# Nanobody variants against a cyanobacterial DUF6883 protein

The target was a DUF6883 domain-containing protein from Cyanobacteriota. The site combined a helical face with neighbouring strand and loop residues, and the binder was a 123-residue nanobody (VHH).

Target sequence: MKLLNSDQAIIDDEKLAGYCLNPNHTDGQDKARVFKSALGLTIDDANELKNALLFAVQTYDAIPDKKNAYGQKYVIDFPLTRRNKTATIHSVWIVDNQQQIPRLITCYVL

Starting nanobody: EVQLVESGGGLVKPGGSLRLSCAASGFTLINHVMAWFRQAPGKEREFVSAIGSRGFLFYADSVKGRFTISRDNAKNSLYLQMNSLRAEDTAVYYCAALLEVLRDGILRYEWVWGQGTLVTVSS

Modelled complex:
Amino acid sequence: MKLLNSDQAIIDDEKLAGYCLNPNHTDGQDKARVFKSALGLTIDDANELKNALLFAVQTYDAIPDKKNAYGQKYVIDFPLTRRNKTATIHSVWIVDNQQQIPRLITCYVL
Amino acid sequence: EVQLVESGGGLVKPGGSLRLSCAASGFTLINHVMAWFRQAPGKEREFVSAIGSRGFLFYADSVKGRFTISRDNAKNSLYLQMNSLRAEDTAVYYCAALLEVLRDGILRYEWVWGQGTLVTVSS
Repeated sequence: MKLLNSDQAIIDDEKLAGYCLNPNHTDGQDKARVFKSALGLTIDDANELKNALLFAVQTYDAIPDKKNAYGQKYVIDFPLTRRNKTATIHSVWIVDNQQQIPRLITCYVL
Repeated sequence: EVQLVESGGGLVKPGGSLRLSCAASGFTLINHVMAWFRQAPGKEREFVSAIGSRGFLFYADSVKGRFTISRDNAKNSLYLQMNSLRAEDTAVYYCAALLEVLRDGILRYEWVWGQGTLVTVSS
């Protein structure tokens, strides 16, 4: 099933450049290493990854996950091919209780 | 004015090949996600392939290994090379661009569509 309002999806730039792709982030550094080894994505490629996620949230099916006080979580796994390498990206989104707009929580290479 | 104009559709036998073209105007396609979608009669429009702003690639499972998406930045054009065509590939094929649009103060990422080009795969 596709997420409602996926054309309004929110990806905070700091989530990508400051966390998922940041090799110096205490909690995100392992994600950043795998993005680099699997797809050659580094912090300088944050906008490229953002555009891939904006495409994916509109195109691939979302699987419901746990709810929390802020809303319903969804997982979108999608293949990404870059520079002749292919990896599956695991992305987690929250759809808030009020506006029903997806917001990226995290992403990483499976 | 943003426009996408597809060409290259036609009638082809199973196992054959076609190359679709999409000429873009009003924007520079290298900066955007560009995609091909298709719609068979009585079905919803479905994703076929996409190419990202820096060359990341996506393929639907049904076309992987048979179709190749590419672009020519100098001609501001998108292409779809379709090989080993099957009857189930019969559809209208649409070129699409994912564009950032500000509407009523809200930022949106909306698909802009071409008019479509018909591909018929038949004996």

All structures were modelled, and every binding outcome was predicted from them rather than measured. Numbering runs sequentially along each chain, without an antibody scheme.

At the start, binder residues Val33, Phe47, Ala50, Phe58, Leu98 and Trp111 surrounded the target's helical Phe55. CDR2 stretched from target Glu48 to the strand at Leu80 and Thr81, while CDR3 reached target Asp7 and Gln8.

## 1. Serine in place of Phe56

With serine in place of Phe56 in CDR2, the binder was predicted to bind far less tightly. The ring had rested against target Glu48, Ala52 and Leu80, and the variant had no reliable pose. Serine was probably too small and polar to cover that patch.

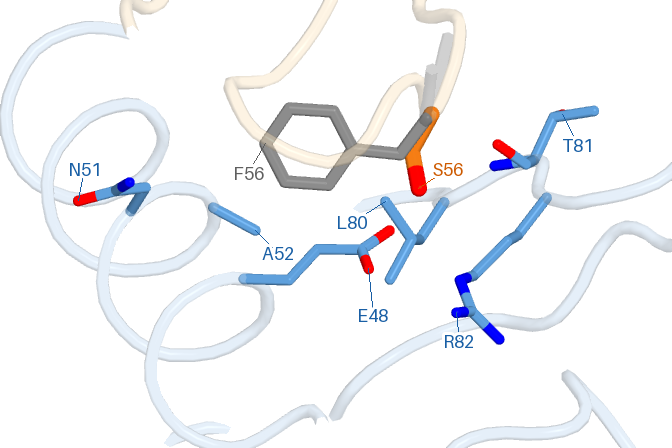
Serine (orange) in place of Phe56 (gray), overlaid on the earlier pose, with target residues including Glu48, Ala52 and Leu80 in blue. The close-ups each come from a single predicted structure, whose polar contacts are dashed; the description keeps to bonds found in a majority of the models.

## 2. Asparagine in place of Phe56, serine in place of Leu57

This variant put asparagine in place of Phe56 and serine in place of Leu57, and predicted binding was greatly diminished. No dependable pose emerged. Binder Leu57 had made a backbone hydrogen bond with target Thr81, which serine could also form, so suspicion fell on position 56, though the replacements were not separated.

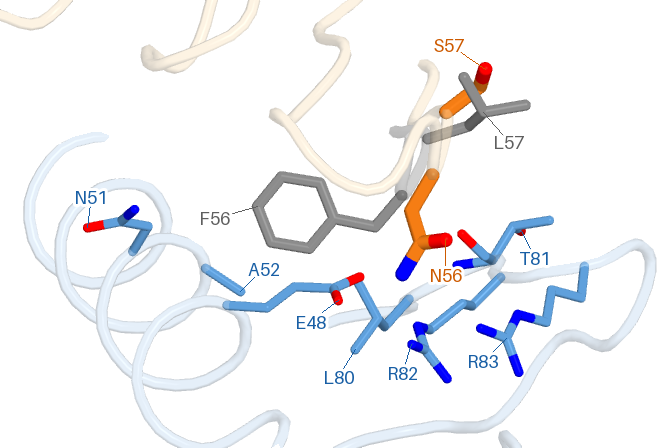
Asparagine and serine in place of Phe56 and Leu57, superimposed on the earlier pose near target Glu48, Leu80 and Thr81.

## 3. Aspartate in place of Leu57, leucine in place of Tyr109

With aspartate in place of Leu57 and leucine in place of Tyr109, computed binding came out far weaker than for the running best. In CDR3, Tyr109 had touched target Leu54 and formed backbone hydrogen bonds to Asp7 and Gln58. The variant could not be placed confidently, and either replacement might have been responsible.

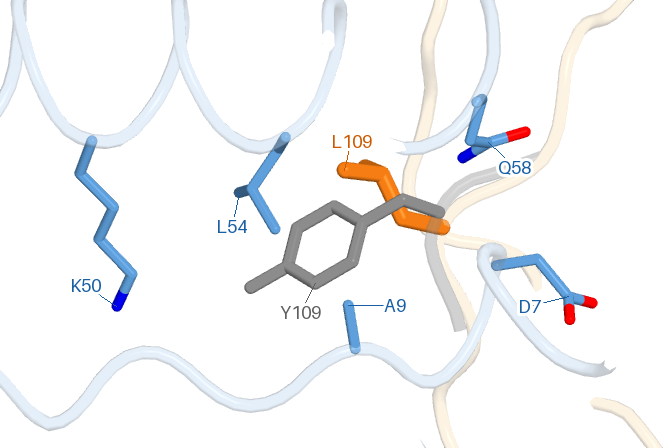
Leucine in place of Tyr109, laid onto the earlier pose beside target Asp7, Leu54 and Gln58.

## 4. Leucine in place of Phe56

With leucine in place of Phe56, the binder was expected to bind much tighter. Leucine kept target Glu48 and Leu80, gave up Ala52, and reached Leu41 and Arg82. The backbones of binder residues 54, 55 and 56 gained hydrogen bonds to target Glu48, and binder Leu57 settled against target Thr81.

A branched aliphatic side chain apparently preserved the nonpolar cover while letting the loop seat better than the rigid ring had. This became the running best.

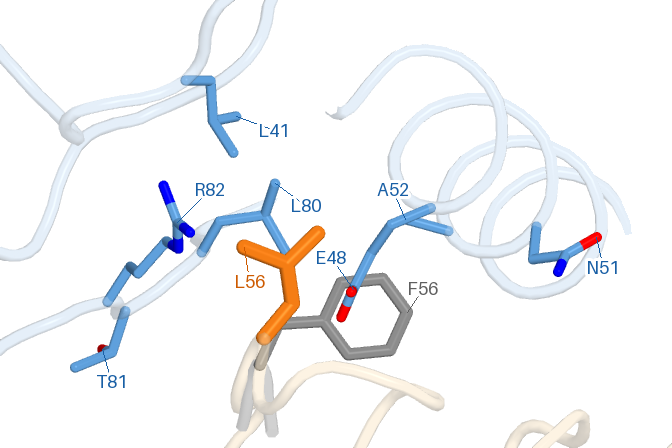
Leucine in place of Phe56 among target Leu41, Glu48, Leu80 and Arg82.

## 5. Threonine in place of Val33

Modelling placed threonine in place of Val33 below the running best. This CDR1 valine had contacted target Asn51 and Phe55, whereas threonine retained only Phe55. The two side chains have similar shapes, so the cost plausibly came from bringing a hydroxyl into a nonpolar contact.

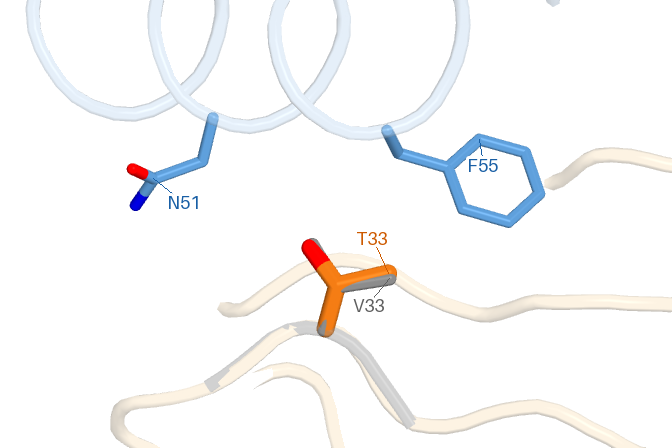
Threonine in place of Val33 beside target Asn51 and Phe55.

## 6. Aspartate in place of Leu57, phenylalanine in place of Tyr109

With aspartate in place of Leu57 and phenylalanine in place of Tyr109, the modelled binder appeared to bind far less tightly. It lacked a credible pose. Phenylalanine removed only a hydroxyl, while aspartate put a charge where leucine had leaned on target Thr81. Aspartate, shared with variant 3, was the likelier cause but was never tried alone.

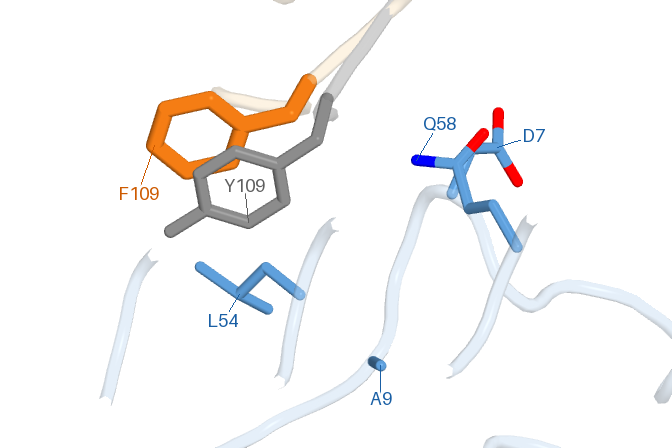
Phenylalanine in place of Tyr109, overlaid on the earlier pose near target Asp7, Leu54 and Gln58.

## 7. Tryptophan in place of Phe58

Here CDR2 carried tryptophan in place of Phe58, which diminished predicted binding. Phenylalanine had nestled among target Ala52, Phe55, Phe78 and Leu80. Tryptophan added a hydrogen bond to the backbone of target Pro79 but lost Phe78, suggesting that the bond did not repay a poorer fit.

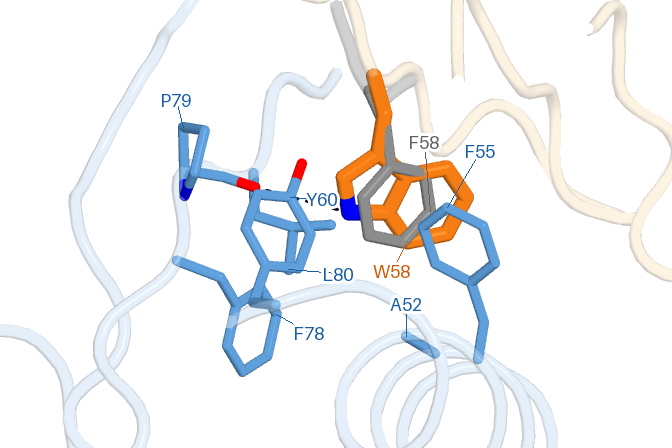
Tryptophan in place of Phe58 with target Phe55, Phe78, Pro79 and Leu80.

## 8. Serine in place of Gly52

With serine in place of Gly52, computed binding came out much weaker than for the running best. The glycine had only grazed target Glu48, so contacts did not explain why the pose became uncertain. CDR2 may have needed glycine's small size or backbone freedom.

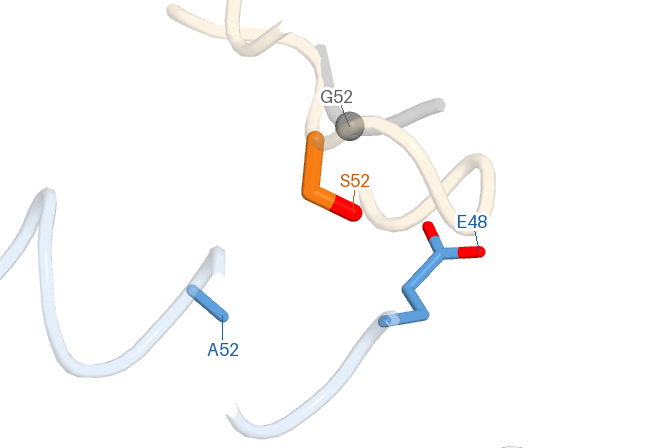
Serine in place of Gly52, superimposed on the earlier pose by target Glu48 and Ala52.

## 9. Lysine in place of Arg54

With lysine in place of Arg54, the binder was expected to bind about as before. Lysine kept the packing and backbone hydrogen bond with target Glu48. It lost a salt bridge to target Asp45 and a hydrogen bond to the Asp44 backbone, but also avoided the like charge of target Arg82. These effects may have cancelled, and Arg54 stayed.

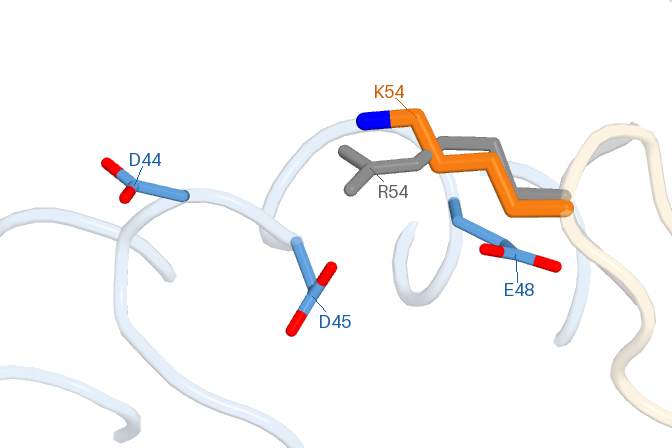
Lysine in place of Arg54 near target Asp44, Asp45 and Glu48.

## 10. Tyrosines in place of Ala50 and Leu98

Prediction ranked tyrosines in place of Ala50 and Leu98 far below the running best. Both original residues had touched target Phe55. Tyr50 in CDR2 still did, but Tyr98 in CDR3 found no stable contact. Binder Val33 also lost target Phe55, and binder Ile106 and Arg108 lost target Gln8. Two added rings probably crowded the pocket.

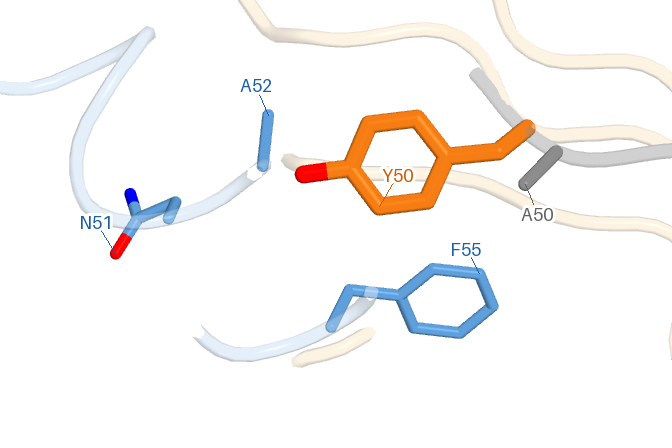
Tyrosine in place of Ala50 beside target Asn51, Ala52 and Phe55.

## 11. Glutamine in place of Gly52, tyrosine in place of Leu56

With glutamine in place of Gly52 and tyrosine in place of Leu56, the binder was predicted to hold the target much less tightly. No trustworthy pose remained. Either replacement could have disturbed CDR2 around target Glu48, since glycine had already outperformed serine at 52, and leucine an aromatic ring at 56.

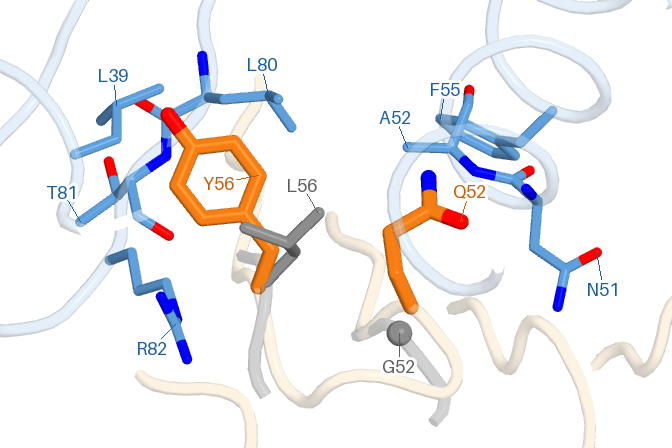
Glutamine and tyrosine in place of Gly52 and Leu56, laid onto the earlier pose near target Ala52, Phe55 and Leu80.

## 12. Asparagine in place of Tyr109, methionine in place of Trp111

Here CDR3 received asparagine in place of Tyr109 and methionine in place of Trp111, and predicted binding was greatly enhanced. Asn109 lost target Leu54 but preserved the backbone hydrogen bonds to Asp7 and Gln58, while Met111 stayed against target Phe55. Binder Ala35 and Phe37 now reached Phe55 too, and binder Phe47 met target Tyr60.

Less bulk may have let the nanobody's body approach the helix more closely, although neither replacement could be credited alone. Both joined Leu56 in the new running best.

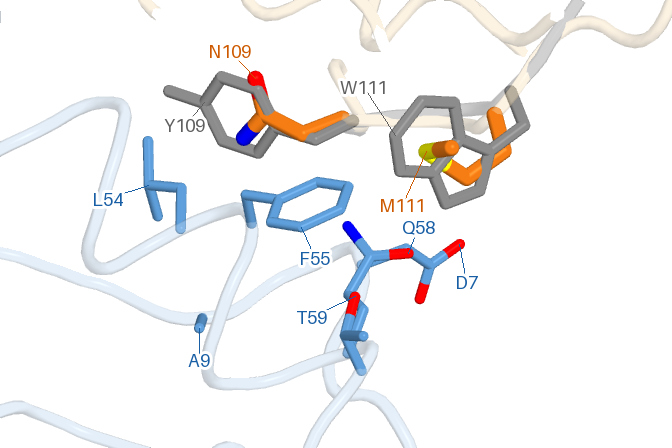
Asparagine and methionine in place of Tyr109 and Trp111, with target Asp7, Leu54, Phe55 and Gln58.

## 13. Methionine in place of Leu56, glutamine in place of Arg108

With methionine in place of Leu56 and glutamine in place of Arg108, modelled binding came out weaker than for the running best. Methionine kept leucine's contacts and added target Leu49 and Ala52. Glutamine lost the salt bridge to target Asp7 and only brushed Asp7 and Gln8.

Binder Ser53, Phe58 and Lys64 also lost contacts with target Glu48, Tyr60 and Thr86, respectively. Together these losses seemingly outweighed the extra packing, with each replacement's share unresolved.

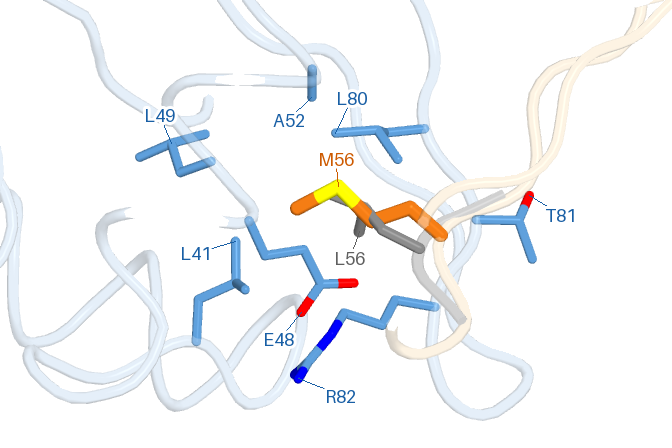
Methionine in place of Leu56 among target Leu41, Leu49, Ala52 and Leu80.

## 14. Arginine in place of Ser53

With arginine in place of Ser53 in CDR2, the binder was expected to bind more loosely. Both residues made the same backbone hydrogen bond to target Glu48, so the contacts left the decline unexplained.

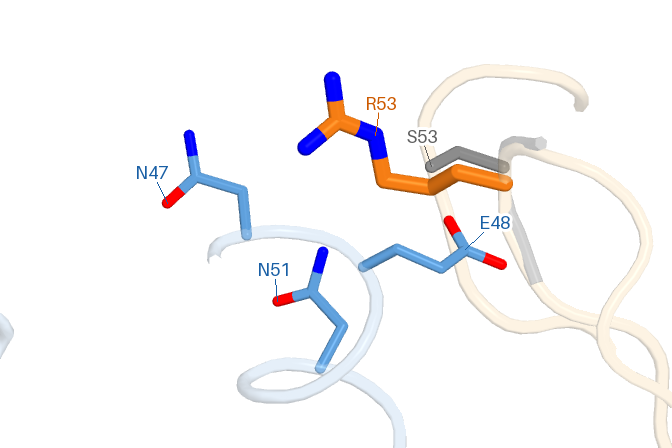
Arginine in place of Ser53 near target Asn47, Glu48 and Asn51.

## 15. Histidine in place of Leu98

Modelling ranked histidine in place of Leu98 far below the running best. Leucine had lain against target Leu54 and Phe55, whereas histidine made no lasting contact and the binder shifted. As with tyrosine earlier, a more polar ring seemed ill suited to this hydrophobic spot.

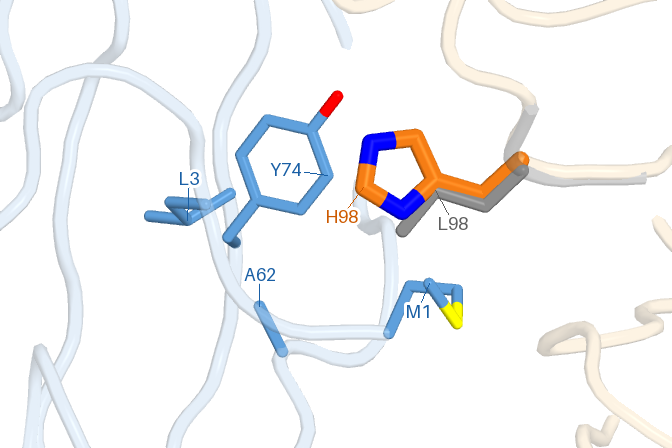
Histidine in place of Leu98, with the old binder laid onto the new pose and target Met1, Leu3, Ala62 and Tyr74 drawn.

## 16. Methionine in place of Ala35, valine in place of Arg54

With methionine in place of Ala35 and valine in place of Arg54, the binder was predicted to bind far less tightly. Its pose was unresolved. Methionine in CDR1 may have crowded target Phe55, while valine could not reproduce arginine's polar contacts with target Asp44 and Asp45. Lysine had shed those without apparent cost, so their loss alone was an unconvincing explanation.

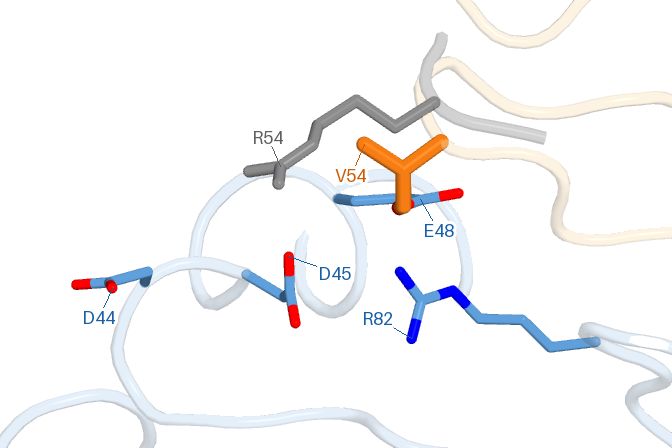
Valine in place of Arg54 with target Asp44, Asp45, Glu48 and Arg82.

## The overall best and what the target favored

Variant 12, carrying Leu56, Asn109 and Met111, was the overall best, with a confidently modelled interface and predicted binding far stronger than at the start.

Final nanobody: EVQLVESGGGLVKPGGSLRLSCAASGFTLINHVMAWFRQAPGKEREFVSAIGSRGLLFYADSVKGRFTISRDNAKNSLYLQMNSLRAEDTAVYYCAALLEVLRDGILRNEMVWGQGTLVTVSS

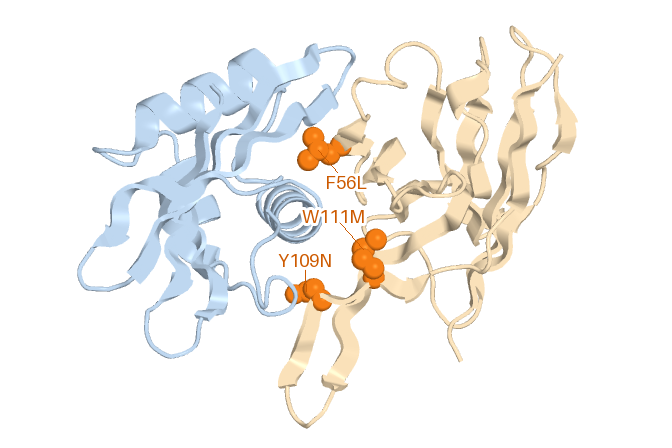
The final complex, with the target pale blue, the binder pale orange and side chains differing from the start as orange spheres.

The predictions favored a snug, nonpolar pocket around target Phe55, lined by binder Val33, Phe37, Phe47, Phe58, Leu98 and Met111, with small alanines at 35 and 50. In CDR2 they favored glycine at 52, serine at 53, arginine or lysine at 54 and leucines at 56 and 57, with backbone hydrogen bonds to target Glu48 and Thr81. In CDR3, the preferred design paired the smaller Asn109 and Met111 and kept Arg108 against target Asp7.

They argued against added bulk or polarity around target Phe55, a side chain at binder position 52, and polar or aromatic residues at 56. Aspartate at binder position 57 also looked worth avoiding, though that evidence came only from paired replacements.